Q: The target is a nuclear transport factor 2 family protein from Cyanophyceae: MEAAINAHDIDAFVNCFANDFVGEQPVHPKRNVTGAEQVRKNWTGIFAQVPDLQAKLVAHTIAGDMGWSEWHWQGKHINSTEFNMRGVVVVGLRENTIAWARLYMEPVQSGSNAIL

The starting binder is a nanobody: QVQLVETGGGLVQPGGSLRLSCTASGFTLSGYNMNWVRQAPGKGLEWLSGIMKVFGAIYYADSVKGRFTISRDNAKNTLYLQMNSLQPDDTAVYFCAKGYAYRDSSGRYAISADYWGQGTQVTVSS

Structure prediction before any mutation:
């Protein structure tokens, strides 16, 4: 998955997802995704908009049929703005394929409102 | 064109070590489930180890845990099997395979693979 993103290999990336995949963004619920073909459409767009996109799998664990992963996605958007995303993706696995995901990926911000 | 080529087999004495390589072409290796499988003389296929496509999670058959180590080099698009503490019972043809490992109805590991390498012979003999 990480290497498929870094190669911009849309077929290898989409192959990580079940045909009936269900994706949630709980902080942004209008961004929900259904089906592997919607993943293909969305990430084909991302690769076109951020042609130098790099992904780092910072950490992960798998417990039974669930996986937890921490990601850093970065590059430059074709409009010259920063693309700098960090967060957590929780996945449900079925036969070594992602059947569902909850994405908590957010832009890195320079804001001063600390939570801790 | 999808292709898998194994190398690194040979003759080794009991207790010895070998590293097998499997170079993939025609696809990005880390985008798929990759496995090592062996076939001893007169025996069926035995699944040994695999790397999952999602997060690169690694699994081992109980018969090789602690002795064998699967790894990959994504820059070289190459899968490895480091085999330590080799014994005569490890004598087999070793294959890399692009596919999914599962437990069959008898509780044994089986593999459903769409591409196989040609295999490389490993012989452990004094």
């Amino acid at each position: 998955m990480e290497a498929a993103i870094n190669a911009h290999d849309i077929d290898a990336f989409v192959n990580c997802f079940a045909n009936d995949f269900v994706g949630e963004q709980p902080v942004h619920p209008k961004r929900n995704v259904t089906g592997a073909e919607q993943v293909r459409k969305n990430w084909t767009g991302i690769f076109a908009q951020v042609p130098d996109l790099q992904a780092k799998l910072v950490a992960h664990t798998i417990a039974g049929d669930m996986g937890w992963s921490e990601w850093h996605w970065q590059g430059k958007h074709i409009n010259s703005t920063e693309f700098n995303m960090r967060g957590v993706v929780v996945v449900g696995l079925r036969e070594n394929t992602i059947a569902w995901a909850r994405l908590y990926m957010e832009p890195v911000q320079s804001g001063s409102n600390a939570i801790l | 064109q999808v292709q898998l080529v194994e190398t690194g087999g040979g003759l080794v004495q009991p207790g010895g070590s070998l590293r097998l390589s499997c170079t993939a072409s025609g696809f990005t290796l880390s985008g798929y489930n990759m496995n090592w499988v062996r076939q001893a003389p007169g025996k069926g296929l035995e699944w040994l180890s695999g790397i999952m496509k999602v997060f690169g999670a690694i699994y081992y058959a109980d018969s090789v845990k602690g002795r064998f180590t699967i790894s990959r080099d994504n820059a070289k698009n190459t899968l490895y099997l480091q085999m330590n503490s080799l014994q005569p019972d490890d004598t087999a043809v070793y294959f890399c395979a692009k596919g999914y490992a599962y437990r069959d109805s008898s509780g044994r590991y089986a593999i459903s693979a769409d591409y196989w390498g040609q295999g490389t012979q490993v012989t452990v003999s004094s």

How does it sit?

A: Every structure and outcome here is computed, with no measurements behind it. Numbering is sequential along each chain, without an antibody scheme.

In the binder's CDR2 loop, F55 lies against target strand residues L57, H60, I62, G67, S69, W71 and V91, while V54 meets L93 and I98, and M52 meets N96. Binder K53 hydrogen-bonds to target M1, N15 and T97. In CDR1, T28 bonds to target D9 and Y32 rests against A12 and N15. Y100 in CDR3 contacts target E95.

Q: Would you keep the N33D change in CDR1 or drop it?

A: Keep it; predicted binding improves greatly, and this becomes the parent sequence. N33 only grazes target loop residue N96, whereas aspartate hydrogen-bonds to it. A carboxylate is a good acceptor for an amide, which may outweigh losing the Y32 contact with target A12 and the K53 bond to target N15.

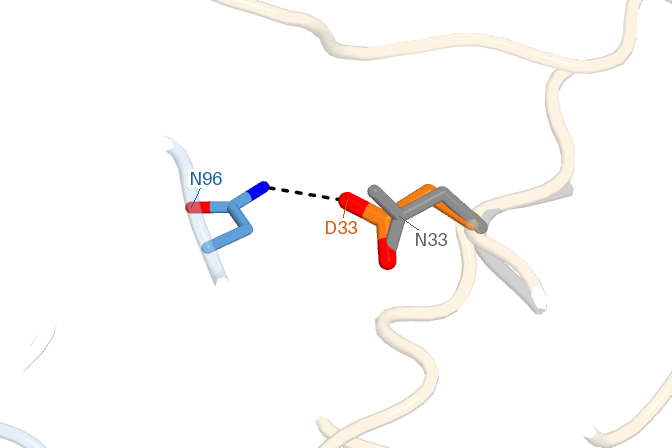
N33D beside target N96, with the old side chain gray, the new one orange and the target blue. Only one of the repeated predictions is pictured each time, with dashes for its possible hydrogen bonds; the text goes by what most predictions agree on, which may be fewer bonds.

Q: Does A57V, in CDR2, compromise binding relative to the parent sequence?

A: No, it is predicted to roughly match it. Valine, like alanine, only brushes target H60 and I62, so a little more nonpolar bulk seems to add nothing. A57 stays.

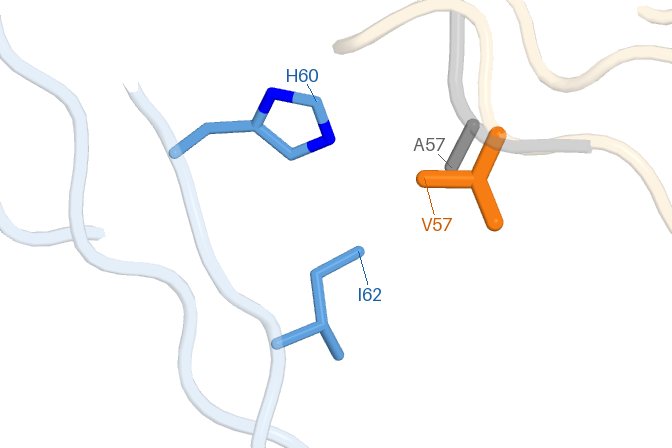
A57V with target H60 and I62.

Q: Does S30I, in CDR1, impair binding?

A: No, it improves modelled binding and joins the parent sequence. Serine makes scant contact with target M1, A3 and A4, while isoleucine nestles against the helical alanines A3, A4 and A12. Their methyl groups probably suit a hydrophobic partner. Binder K53 also regains its bond to the target N15 backbone.

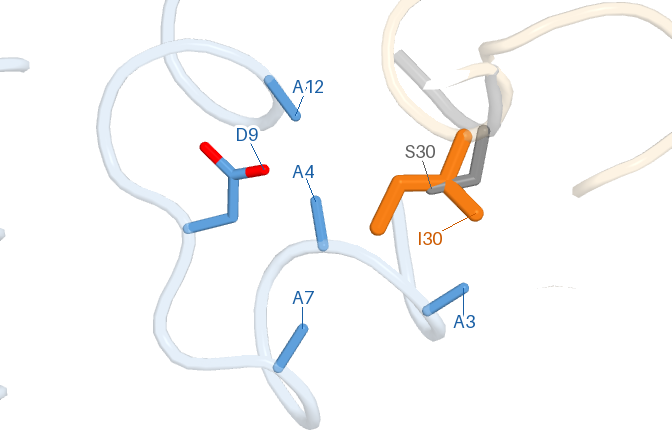
S30I with target A3, A4, A7, D9 and A12.

Q: Should Y100D, in CDR3, be avoided?

A: Yes, predicted binding drops sharply. In the parent sequence, tyrosine lies against target E95 and N96; aspartate hardly reaches E95. Binder M52 also loses contact with target I62, and K53 its bond to N15. A short acid is probably a poor substitute for a broad ring beside a glutamate.

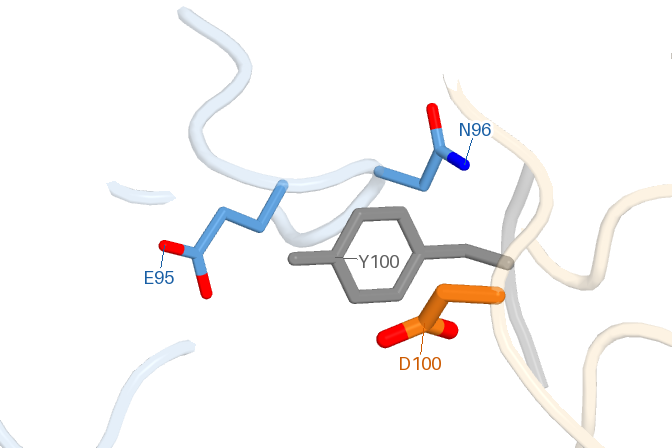
Y100D with target E95 and N96.

Q: Is the design with K53I, in CDR2, a stronger binder?

A: No, it is predicted to be far weaker. Lysine bonds backbone to backbone with target M1, hydrogen-bonds to T97 and the N15 backbone, and lies along N15, C16 and T97. With isoleucine the binder cannot be placed reliably, perhaps because this side chain lacks lysine's reach and amino group.

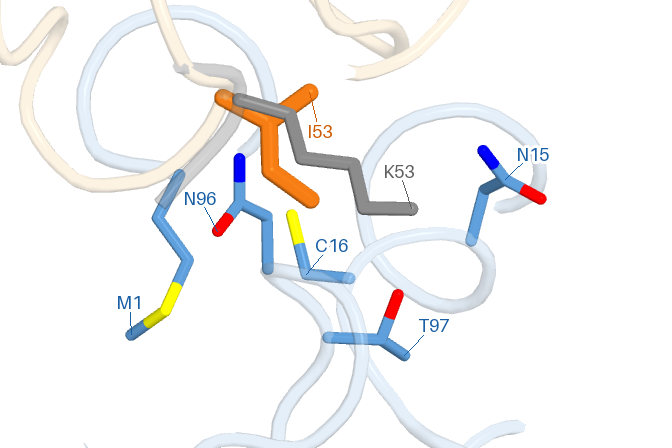
K53I laid onto the parent sequence's pose, with target M1, N15, C16, N96 and T97.

Q: Is binding diminished in the K53Y design?

A: Yes, greatly diminished in the prediction. The binder adopts another pose, with tyrosine against target V33 and N42 instead of lysine's partners. The ring may not fit where the slender lysine does.

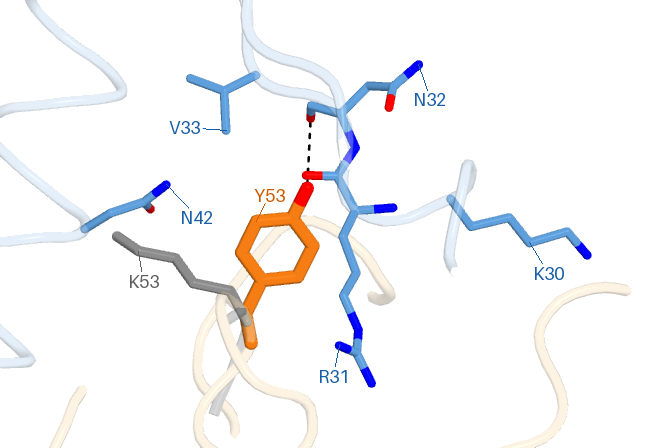
K53Y with target K30, R31, N32, V33 and N42, the old binder laid onto the new pose.

Q: Would you keep K53M or drop it?

A: Drop it; computed binding suffers badly, and no dependable pose emerges. Methionine is long and flexible but cannot donate side-chain hydrogen bonds, suggesting that lysine's charged tip matters near target N15 and T97.

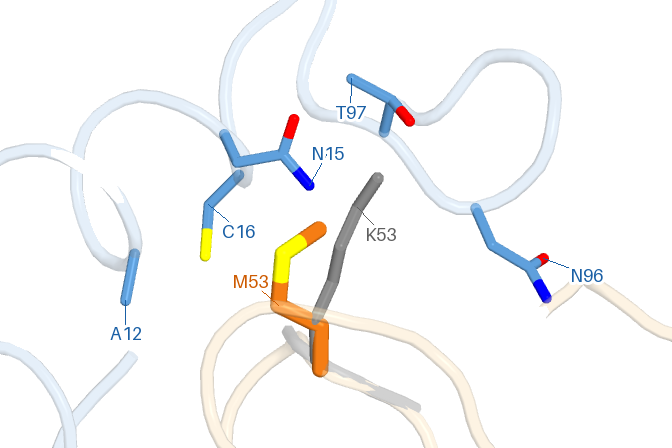
K53M laid onto the parent sequence's pose, with target A12, N15, C16, N96 and T97.

Q: Does F55N, in CDR2, compromise binding?

A: Yes, severely, according to the prediction. Phenylalanine covers a largely nonpolar target patch including L57, I62, W71 and V91. Asparagine leaves the binder's placement uncertain, plausibly because a small polar group cannot replace that hydrophobic anchor.

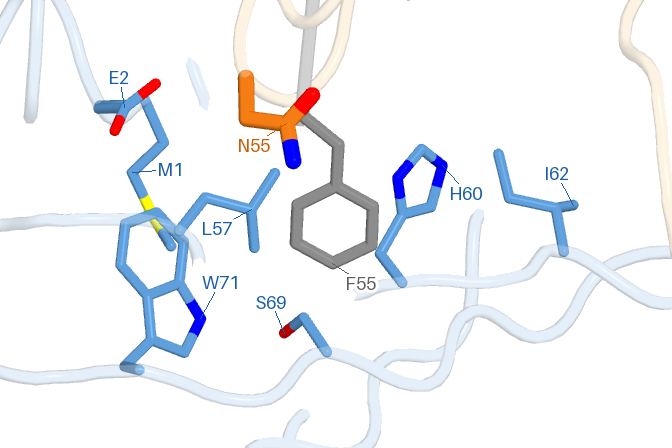
F55N with target M1, E2, L57, H60, I62, S69 and W71.

Q: Does A57W impair binding?

A: Yes, predicted binding is impaired. Tryptophan presses against target H60, T61 and I62, a surface alanine only skims. Those added contacts don't explain the decline, and the change is dropped.

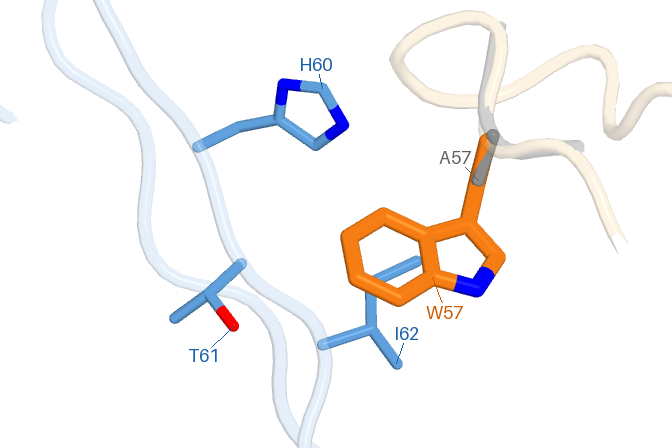
A57W with target H60, T61 and I62.

Q: Should A57D be avoided?

A: No, it boosts expected binding and enters the parent sequence. Aspartate turns alanine's glancing contact with target H60 into close packing and a hydrogen bond, although binder M52 loses target I62 and F55 loses G67. Given valine and tryptophan, a polar partner for histidine appears more useful than bulk.

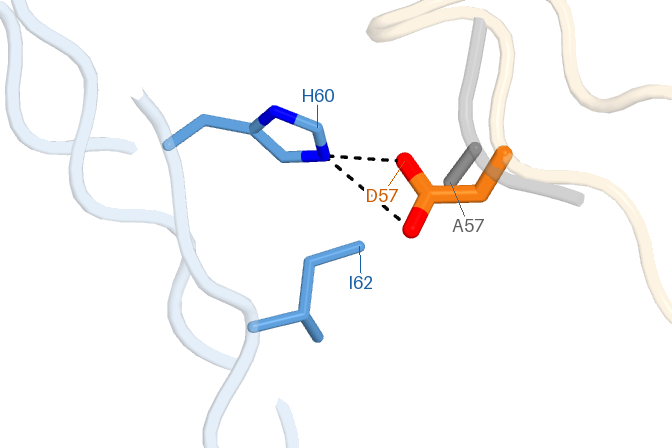
A57D with target H60 and I62.

Q: Is the D33L design a stronger binder?

A: No, it is modelled as much weaker. Leucine still touches target N96 but cannot make aspartate's hydrogen bond. Binder K53 loses its bond to target T97, and F55 its contact with W71. New contacts from binder M52 to target I62 and V54 to T97 apparently fail to compensate.

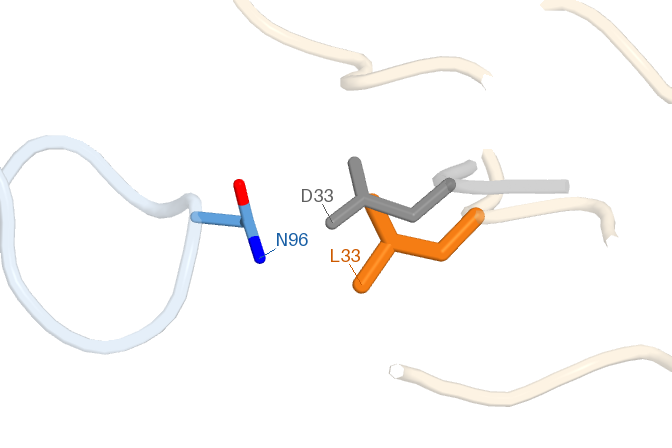
D33L with target N96.

Q: Is binding diminished with D33G?

A: Yes, predicted binding is diminished, so D33 stays. Glycine gives up the bond to target N96 and most of that contact. Binder K53 now touches N96 but loses its C16 contact and T97 bond, while I30 loses target A12. Aspartate may therefore also help position its neighbours.

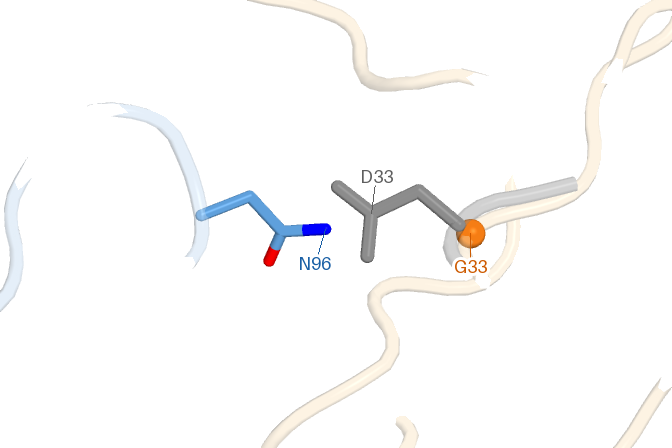
D33G with target N96.

Q: Would you keep F55T or drop it?

A: Drop it; binding is expected to suffer heavily. The binder has no trustworthy placement. Like asparagine, threonine is probably too small and polar to cover the target strands as phenylalanine does.

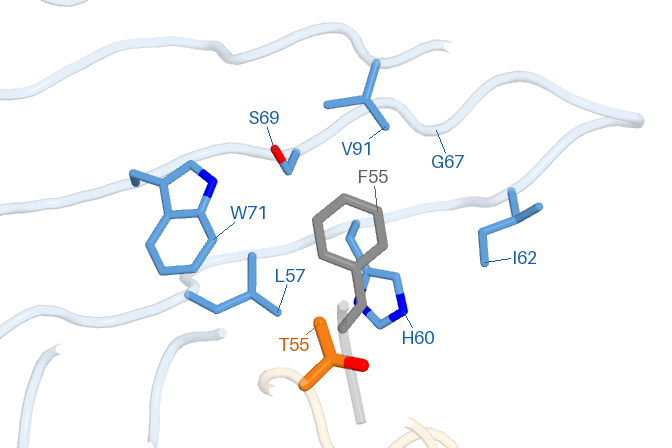
F55T laid onto the parent sequence's pose, with target L57, H60, I62, G67, S69, W71 and V91.

Q: Does Y100D compromise binding now that the parent sequence carries D57?

A: Yes, it weakens predicted binding, so Y100 stays. Tyrosine's packing against target E95 and N96 gives way to a negative charge near E95, which likely repels it.

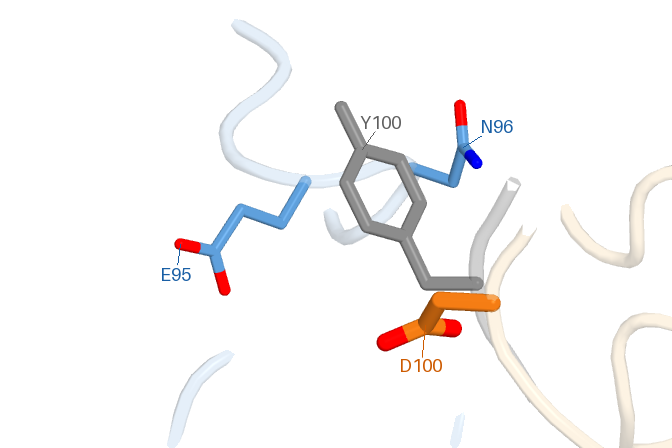
Y100D in the D57 background, with target E95 and N96.

Q: Does T28R, in CDR1, impair binding?

A: No; predicted binding is about the same, and T28 stays. Arginine replaces threonine's hydrogen bond to target loop residue D9 with a salt bridge. The cost of desolvating and ordering a long side chain may cancel the attraction.

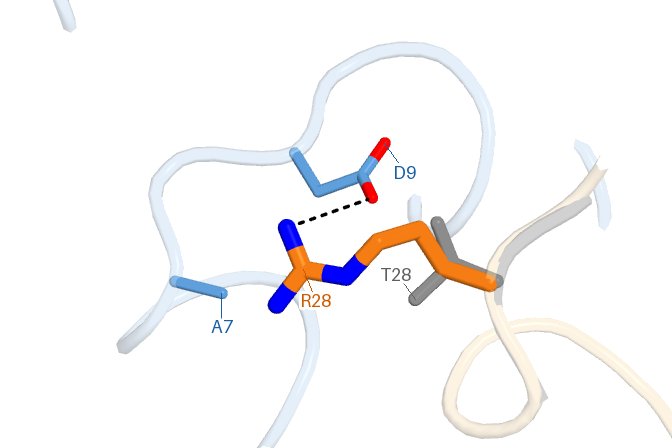
T28R with target A7 and D9.

Q: Which design is best overall?

A: The one carrying S30I, N33D and A57D, predicted to bind far better than the start: QVQLVETGGGLVQPGGSLRLSCTASGFTLIGYDMNWVRQAPGKGLEWLSGIMKVFGDIYYADSVKGRFTISRDNAKNTLYLQMNSLQPDDTAVYFCAKGYAYRDSSGRYAISADYWGQGTQVTVSS

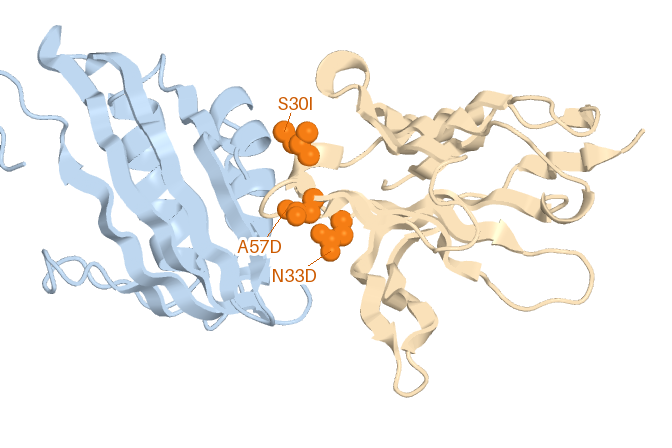
The final complex, target pale blue and binder pale orange, with the changed side chains I30, D33 and D57 as orange spheres.

Q: What does this target want from a binder?

A: The predictions favor aromatic F55 on the target's nonpolar strand patch, K53 bonding to target N15 and T97, and the Y100 ring against target E95 and N96. Around these, they favor hydrophobic I30 on the target's alanines, and aspartates at binder positions 33 and 57 to hydrogen-bond with target N96 and H60. Either threonine or arginine at 28 serves target D9.

They disfavor small polar residues at 55, nonpolar or aromatic replacements at 53, an acid at 100, leucine or glycine at 33, and tryptophan at 57, despite its extra contacts.